Client: The target is a DUF1232 domain-containing protein from Parabacteroides, possibly only one domain of it.
Target sequence: MNTNRIEDVPFEEVHEIEKYGTYYSDNRLWKKIERVAKKVGATVLLPVFTLYYMLQDDKVSLQHKAYIVGALGYFILPIDLIPDGILPVIGFTDDIAVMTLVLKLVKDSITPEIKARANQRVAEVMGTDNV
The binder is a 74-residue minibinder.
Starting design: DEEEEEELAFLEEAEEVLEKIMEIIARRLEKVKEAEEENGSEEIAEAIEGLELPYNKFAIMKHKVEEKKEQLQQ
How does it sit on the target, and how far can the answer be trusted?

Consultant: Structures and outcomes alike come from computation here; nothing has been measured, so real binding is unknown. In the model, two binder helices lie against the target. Helix 1 runs along the target's D94 to L105 stretch: the binder's V17, L18, I21 and I24 face mostly greasy residues there, E13 forms a salt bridge with K104, and R28 forms one with D94 while also hydrogen bonding to Y74. Helix 2 covers another side of the site, with L51 against Y74, L77 and I79, F58 against G70 and V102, and M61 against A66 and Y67. This design is the first reference.

Client: Take E13W, on helix 1. What does a large aromatic do there?

Consultant: It is predicted to be strongly damaging, so E13 stays. In the reference, E13 pairs with the target's K104. With W13 the calculation no longer settles on a reliable placement, so no new contacts can be read. A likely reason is charge: tryptophan cannot form a salt bridge with lysine.

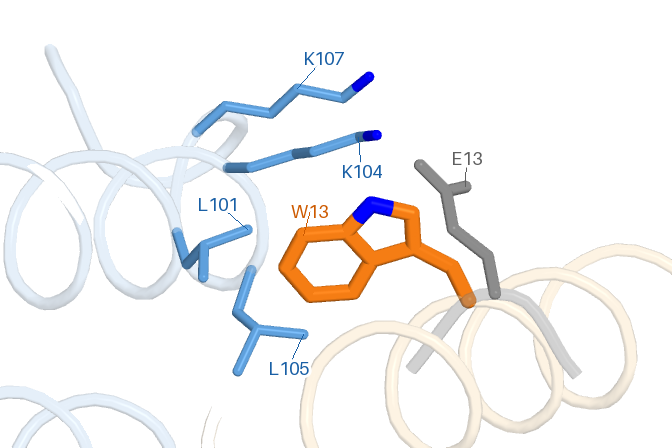
E13W laid onto the earlier design's pose, with the old side chain in gray, the new one in orange and the target's L101, K104, L105 and K107 in blue. Throughout, dashed lines are the polar contacts of just the one model drawn; some don't hold up in repeat predictions, and the text doesn't count them.

Client: Next, G50A on helix 2, which adds a single methyl group.

Consultant: This mutation is predicted to be advantageous, and A50 joins the reference. G50 makes only marginal contact with the target's L77, whereas A50 rests firmly against it. The small greasy side chain probably suits a leucine neighbor better than bare glycine does.

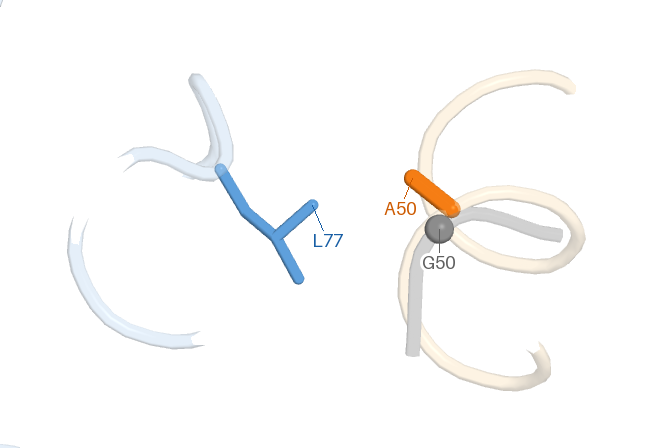
G50A beside the target's L77.

Client: With A50 in place, what about L53Y?

Consultant: Predicted affinity decreases, and L53 is kept. The leucine sits against the target's Y23. Y53 moves to Y20, and its side chain hydrogen bonds to the backbone of K19 and Y20. On paper that looks like a richer set of contacts, so they don't explain the loss.

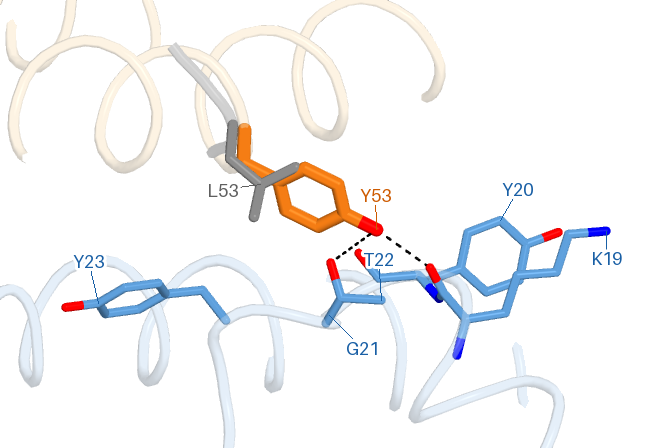
L53Y near the target's K19, Y20, G21, T22 and Y23.

Client: Now a triple variant: A14N+V17L+I44L. The first two are on helix 1, the third on helix 2.

Consultant: The combination is favored by the calculation, and all three mutations enter the reference. N14 now rests on the target's L105, which A14 hardly reached. L17 trades L101 for K104 while keeping L105, and L44 adds L87 to I82 and I86. Elsewhere, the binder's R28 gains a salt bridge with D95. The extra reach of the larger side chains at 14 and 17 may help, but nothing here separates the three.

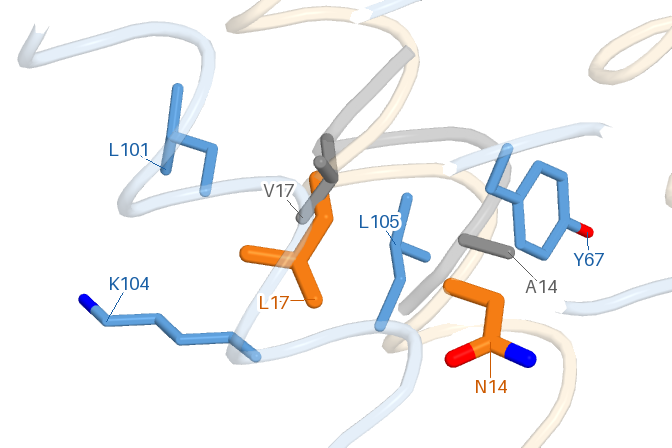
V17L and A14N near the target's Y67, L101, K104 and L105.

Client: And L53G+M61A+K64R, all on helix 2?

Consultant: Predicted to be damaging, so none is adopted. G53 gives up a contact with the target's Y20 that was already weak. A61 keeps Y67 but loses A66, and residue 64 has no steady contact as either lysine or arginine. F58 picks up Y67, which evidently doesn't compensate. Lost greasy bulk at 53 and 61 is a plausible cause, though the variant can't divide the blame.

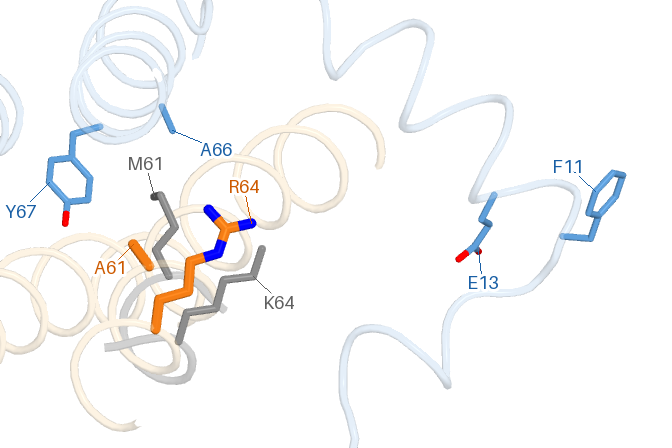
M61A and K64R near the target's F11, E13, A66 and Y67.

Client: What does R28I+L51E+M61E do? That changes charge on both helices.

Consultant: The predicted effect is strongly negative, and the reference is unchanged. There, the binder's R28 forms a salt bridge with D95, hydrogen bonds to Y74 and to the backbone of G91, and lies against I90. L51 covers Y74, L77 and I79, while M61 covers A66 and Y67. The variant has no dependable placement, so its own contacts stay unknown. Isoleucine can't replace arginine's charge, and glutamates fit poorly among greasy neighbors; which change matters most is unresolved.

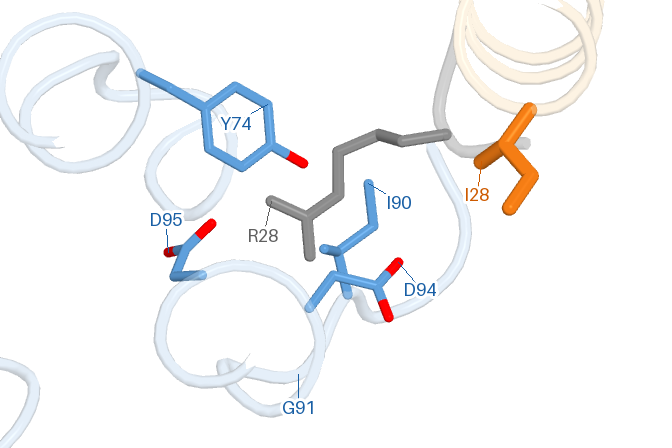
R28I laid onto the earlier design's pose, near the target's Y74, I90, G91, D94 and D95.

Client: Consider E13W+N14M+R28Y, all on helix 1.

Consultant: The calculation disfavors it heavily, and all three original residues remain. In the current reference, E13 pairs with the target's K107, N14 touches L105, and R28 keeps its contacts with Y74, I90, G91 and D95. Again the model finds no trustworthy pose. The variant removes two charged residues that face oppositely charged partners, which probably hurts, but their separate shares can't be told.

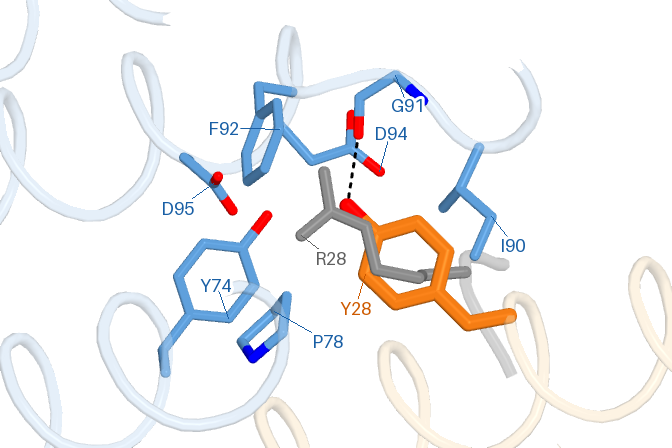
R28Y near the target's Y74, P78, I90, G91, F92, D94 and D95.

Client: A lone change next: F58Y, which adds one hydroxyl group.

Consultant: It is predicted to be severely damaging, so F58 stays. The phenylalanine lies against the target's G70 and V102. Y58 hydrogen bonds through its side chain to the backbone of Y67 and A71, and touches Y67 and G70, but V102 is lost. Farther off, V32 leaves L87, and L51 swaps L77 and I79 for P78, while A47 gains I82. The added polar group may fit badly in a mostly greasy spot, even with hydrogen bonds available.

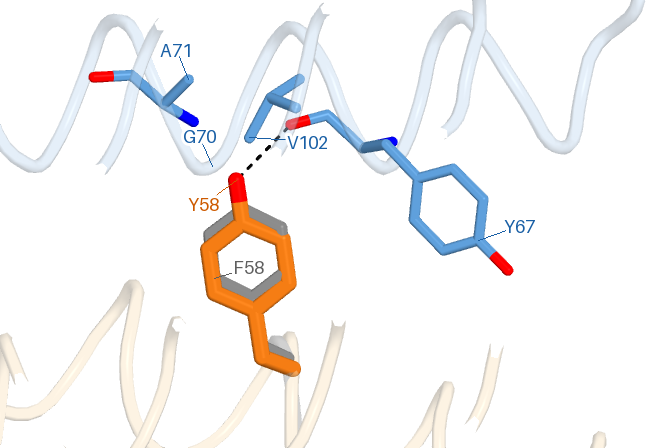
F58Y near the target's Y67, G70, A71 and V102.

Client: How does R28I+V32S+K57R fare?

Consultant: Predicted affinity drops sharply, and nothing is carried forward. The reference has R28 bound to D95, Y74 and the backbone of G91, V32 against L87, and K57 against Y20. No reliable pose emerges for the variant. K57R preserves the positive charge, so the lost charge at 28 or the polar serine at 32 seems the likelier problem, though neither is tested alone.

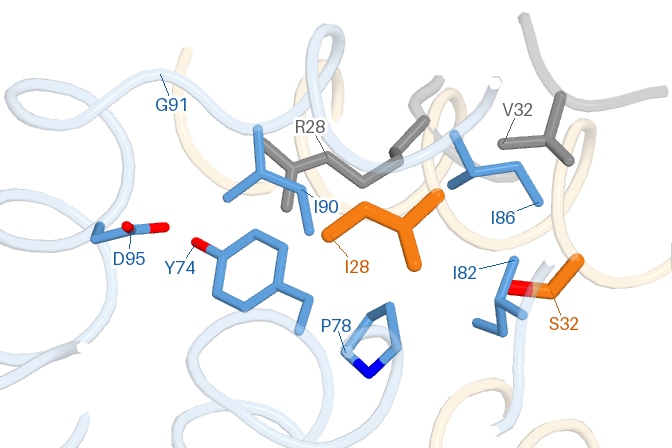
R28I and V32S near the target's Y74, P78, I82, I86, I90, G91 and D95.

Client: What about E43K, a charge reversal at the start of helix 2?

Consultant: Predicted to be damaging; E43 is retained. The glutamate only grazes the target's I82 and I86, while K43 settles against L81. That is a firmer contact, if anything, so the contact changes give no clear reason for the loss.

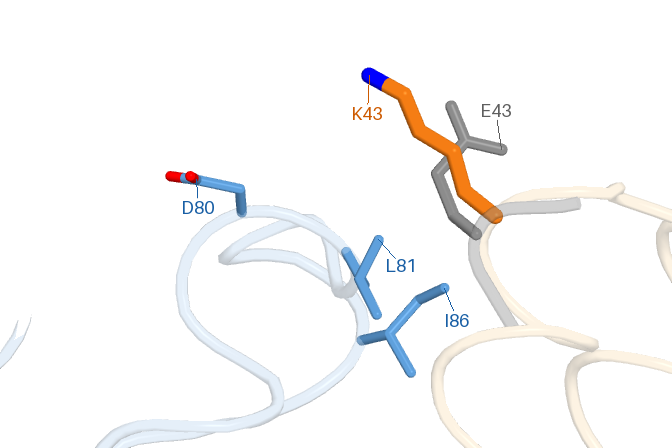
E43K near the target's D80, L81 and I86.

Client: Try larger aromatics on helix 2, with E49H+L51W+L53Y.

Consultant: This one is strongly disfavored, and the reference stands. L51 normally fills the space by the target's Y74, L77 and I79; L53 has a slight contact with Y20, and E49 has none that lasts. The variant's placement is too uncertain to show what replaces them. Tryptophan may simply be too large where L51 fits, but the three mutations come together.

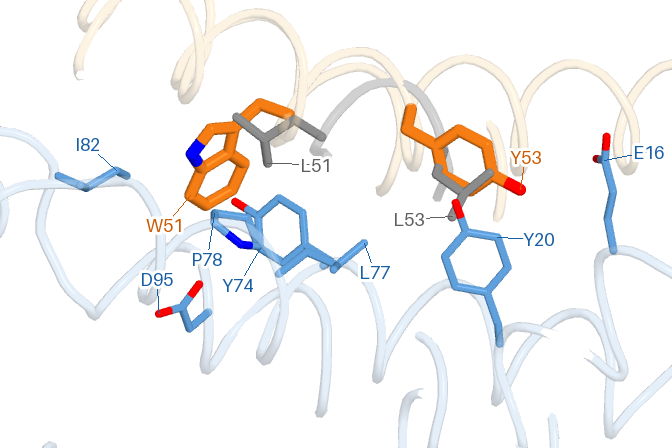
L51W and L53Y near the target's E16, Y20, Y74, L77, P78, I82 and D95.

Client: And K20Q+L44Q+K57G?

Consultant: Predicted affinity falls by a large margin, so all three are left out. Q20 still touches the target's L101, as K20 does. Q44 loses I82 and L87, keeping only faint contact with I86 and L81. G57 drops the lysine side chain, though its own backbone hydrogen bonds to Y20. F58 gains Y67, but R28 loses the backbone of G91, V32 loses L87 and L51 loses I79. A polar glutamine among greasy residues at 44 is a reasonable suspect, not a proven one.

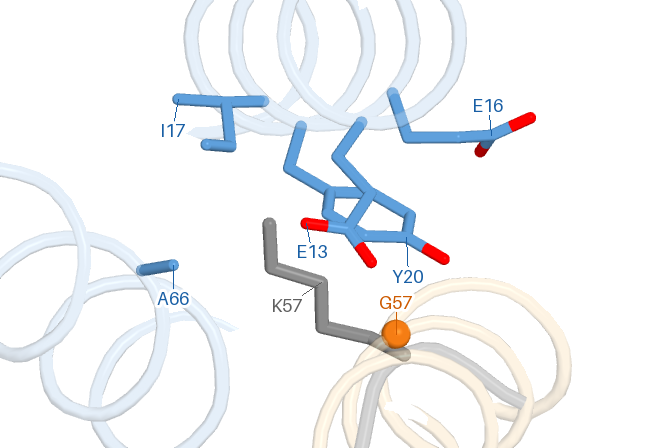
K57G near the target's E13, E16, I17, Y20 and A66.

Client: What is predicted for F10I+V32I+A35Y on helix 1?

Consultant: The predicted effect is negative, and the reference keeps F10, V32 and A35. I10 loses a marginal contact with the target's D108. I32 moves from L87 to I90, and Y35 lies against P83 and I86, where A35 only brushed I86 and L87. E43 gains L81, but L44 loses I82 and L51 loses I79. The bulkier side chain at 35 may disturb its surroundings, though no single change can be blamed.

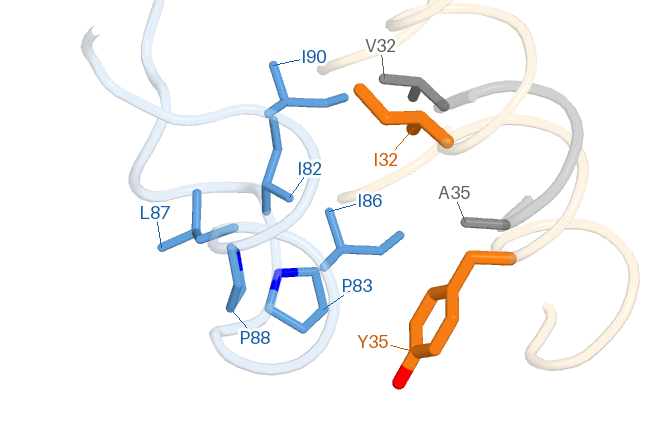
A35Y and V32I near the target's I82, P83, I86, L87, P88 and I90.

Client: I21L looks conservative. Is it?

Consultant: Not by this calculation, which predicts it to be highly damaging; I21 remains. L21 keeps the target's V98 and L101 and even adds V102, yet the whole pose shifts. E43 and A47 gain L81 and P54 gains G70, while V32 loses L87 and L51 loses both L77 and I79. Isoleucine and leucine match in size and greasiness, so the difference in branching probably matters here.

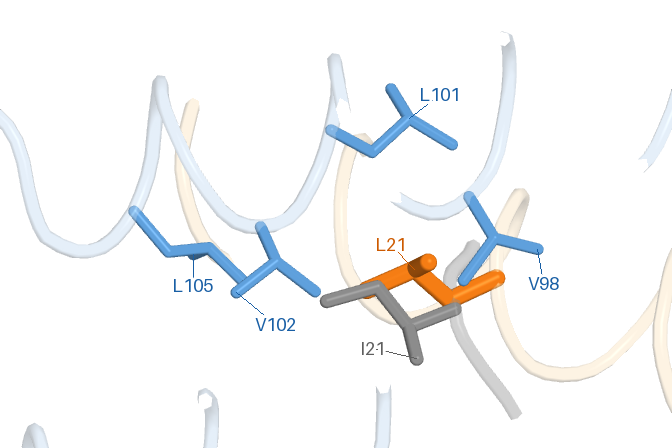
I21L near the target's V98, L101, V102 and L105.

Client: Next is D1S+I25V+P54I, which spans the first residue and both helices.

Consultant: Predicted affinity increases, and all three mutations join the reference. Residue 1 has no steady contact before or after. V25 stays against the target's Y74, as I25 did, while I54 keeps Y74 and adds G73. The pose shifts: R28 gains I79, A35 gains L87 and N39 gains I86, at the cost of R28's bond to the G91 backbone, V32's contact with L87 and L51's with I79. The greasy I54 may contribute, but the gain belongs to the set.

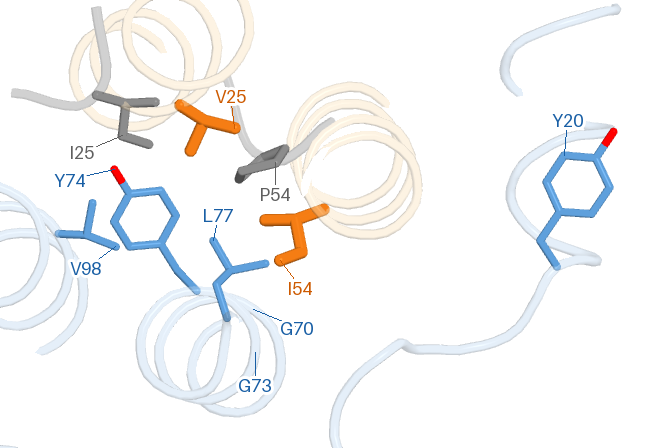
P54I and I25V near the target's Y20, G70, G73, Y74, L77 and V98.

Client: Against that reference, consider E46S+A47D+I60M.

Consultant: It is predicted to be very damaging, and none is kept. E46 hydrogen bonds to the target's Y23 and also lies against P78; S46 holds neither. D47 touches P78, and M60 only skims E16. With another shift in pose, R28 loses I79, A35 loses L87 and N39 loses I86. Serine's shorter side chain may not reach what glutamate does, but the other two changes could also contribute.

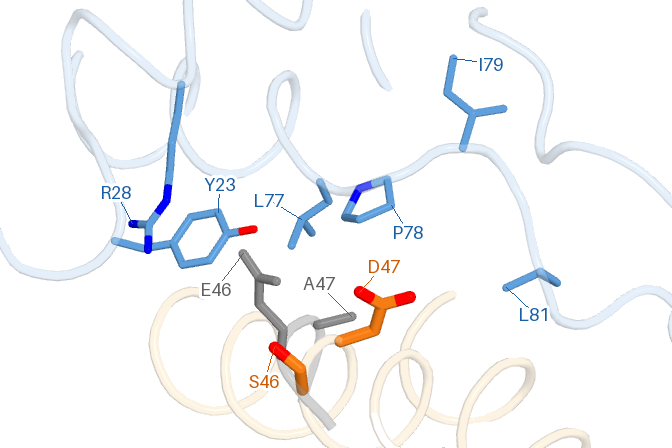
E46S and A47D near the target's Y23, R28, L77, P78, I79 and L81.

Client: What happens with L18W+R28Q+H63R?

Consultant: A large loss is predicted, so L18, R28 and H63 stay. The variant adopts a different pose altogether. W18 leaves Y67 and L105 for the target's I76 and L77. In the reference, R28 has a salt bridge with D94 and touches Y74 and I79; Q28 instead contacts Y67, hydrogen bonding to it and to the backbone of P10. Residue 63 has no steady contact either way. Uncharged glutamine can't form the salt bridge, a likely handicap, though L18W is equally untested alone.

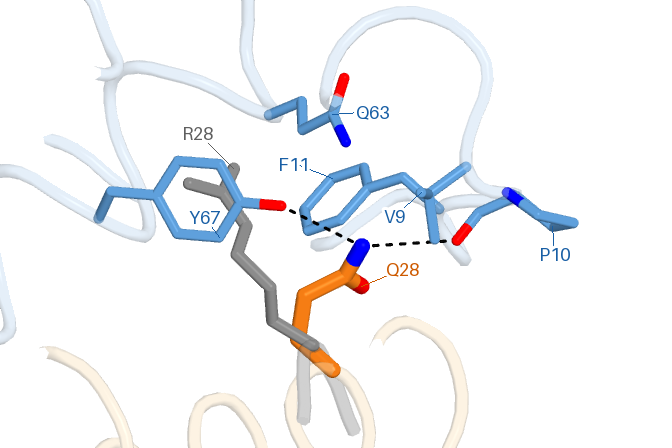
R28Q, with the old binder laid onto the new pose, near the target's V9, P10, F11, Q63 and Y67.

Client: And L17Y+M61W+K64H, with aromatics on both helices?

Consultant: Predicted to be damaging, so the reference doesn't change. Y17 keeps the target's K104 and L105 and adds L101, W61 holds A66 and Y67 just as M61 does, and H64 makes no steady contact. The pose shifts, giving R27 a salt bridge with D94, V32 a contact with I82 and A50 one with L77. A35 loses L87, N39 loses I86 and L53 loses G21. These mixed changes don't account for the result.

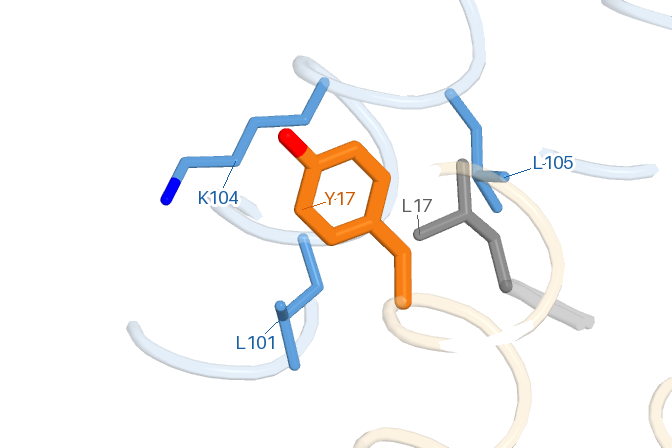
L17Y near the target's L101, K104 and L105.

Client: Which design is the overall best, then?

Consultant: It is the reference carrying D1S+A14N+V17L+I25V+I44L+G50A+P54I, predicted to be far better than the starting design.
Final design: SEEEEEELAFLEENEELLEKIMEIVARRLEKVKEAEEENGSEELAEAIEALELIYNKFAIMKHKVEEKKEQLQQ
Its modelled interface is confident, with helix 1 still along D94 to L105 and helix 2 reaching from the target's Y23 loop to A66 and V102.

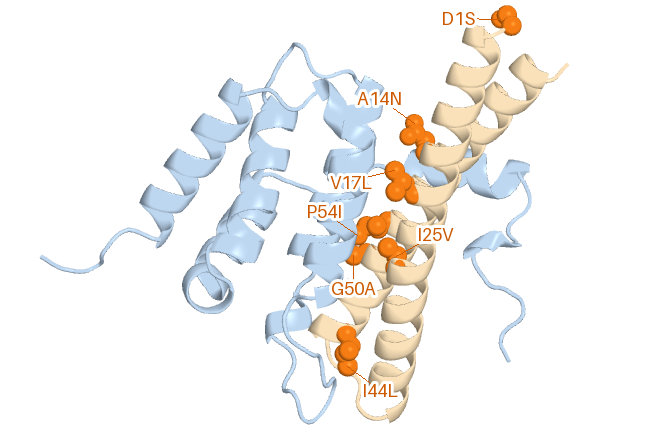
The whole final complex, with the target in pale blue, the binder in pale orange and the side chains that differ from the start as orange spheres.

Client: What does this target want from a binder?

Consultant: The predictions favor a greasy core with a few well-placed charges. On helix 1, keep isoleucine at 21, since even leucine is disfavored there, and leucine at 17 and 18 facing K104, L105 and Y67. On helix 2, phenylalanine at 58 should stay free of a hydroxyl, and alanine at 50 is better than glycine. Leucine suits 53: tyrosine alone is disfavored, and glycine fares badly in company. Leucine at 44 and 51, isoleucine at 54 and methionine at 61 also belong to the best design, but their evidence comes from combined changes.

For charge, arginine at 28 faces the target's D94 and D95. Every variant replacing it with isoleucine, tyrosine or glutamine is strongly disfavored, always alongside other mutations. Glutamate is favored over tryptophan at 13, near K104 and K107, although the final model shows no contact from it. Glutamate also beats lysine at 43, for unclear reasons, and at 46 it bonds to Y23.

What to avoid, then, is uncharged residues at 28, polar or charged ones in the greasy core, and the assumption that a bigger side chain or an extra hydrogen bond must help: F58Y and L53Y gain bonds and still lose predicted affinity. Positions 63 and 64 make no steady contact, so they offer little to build on.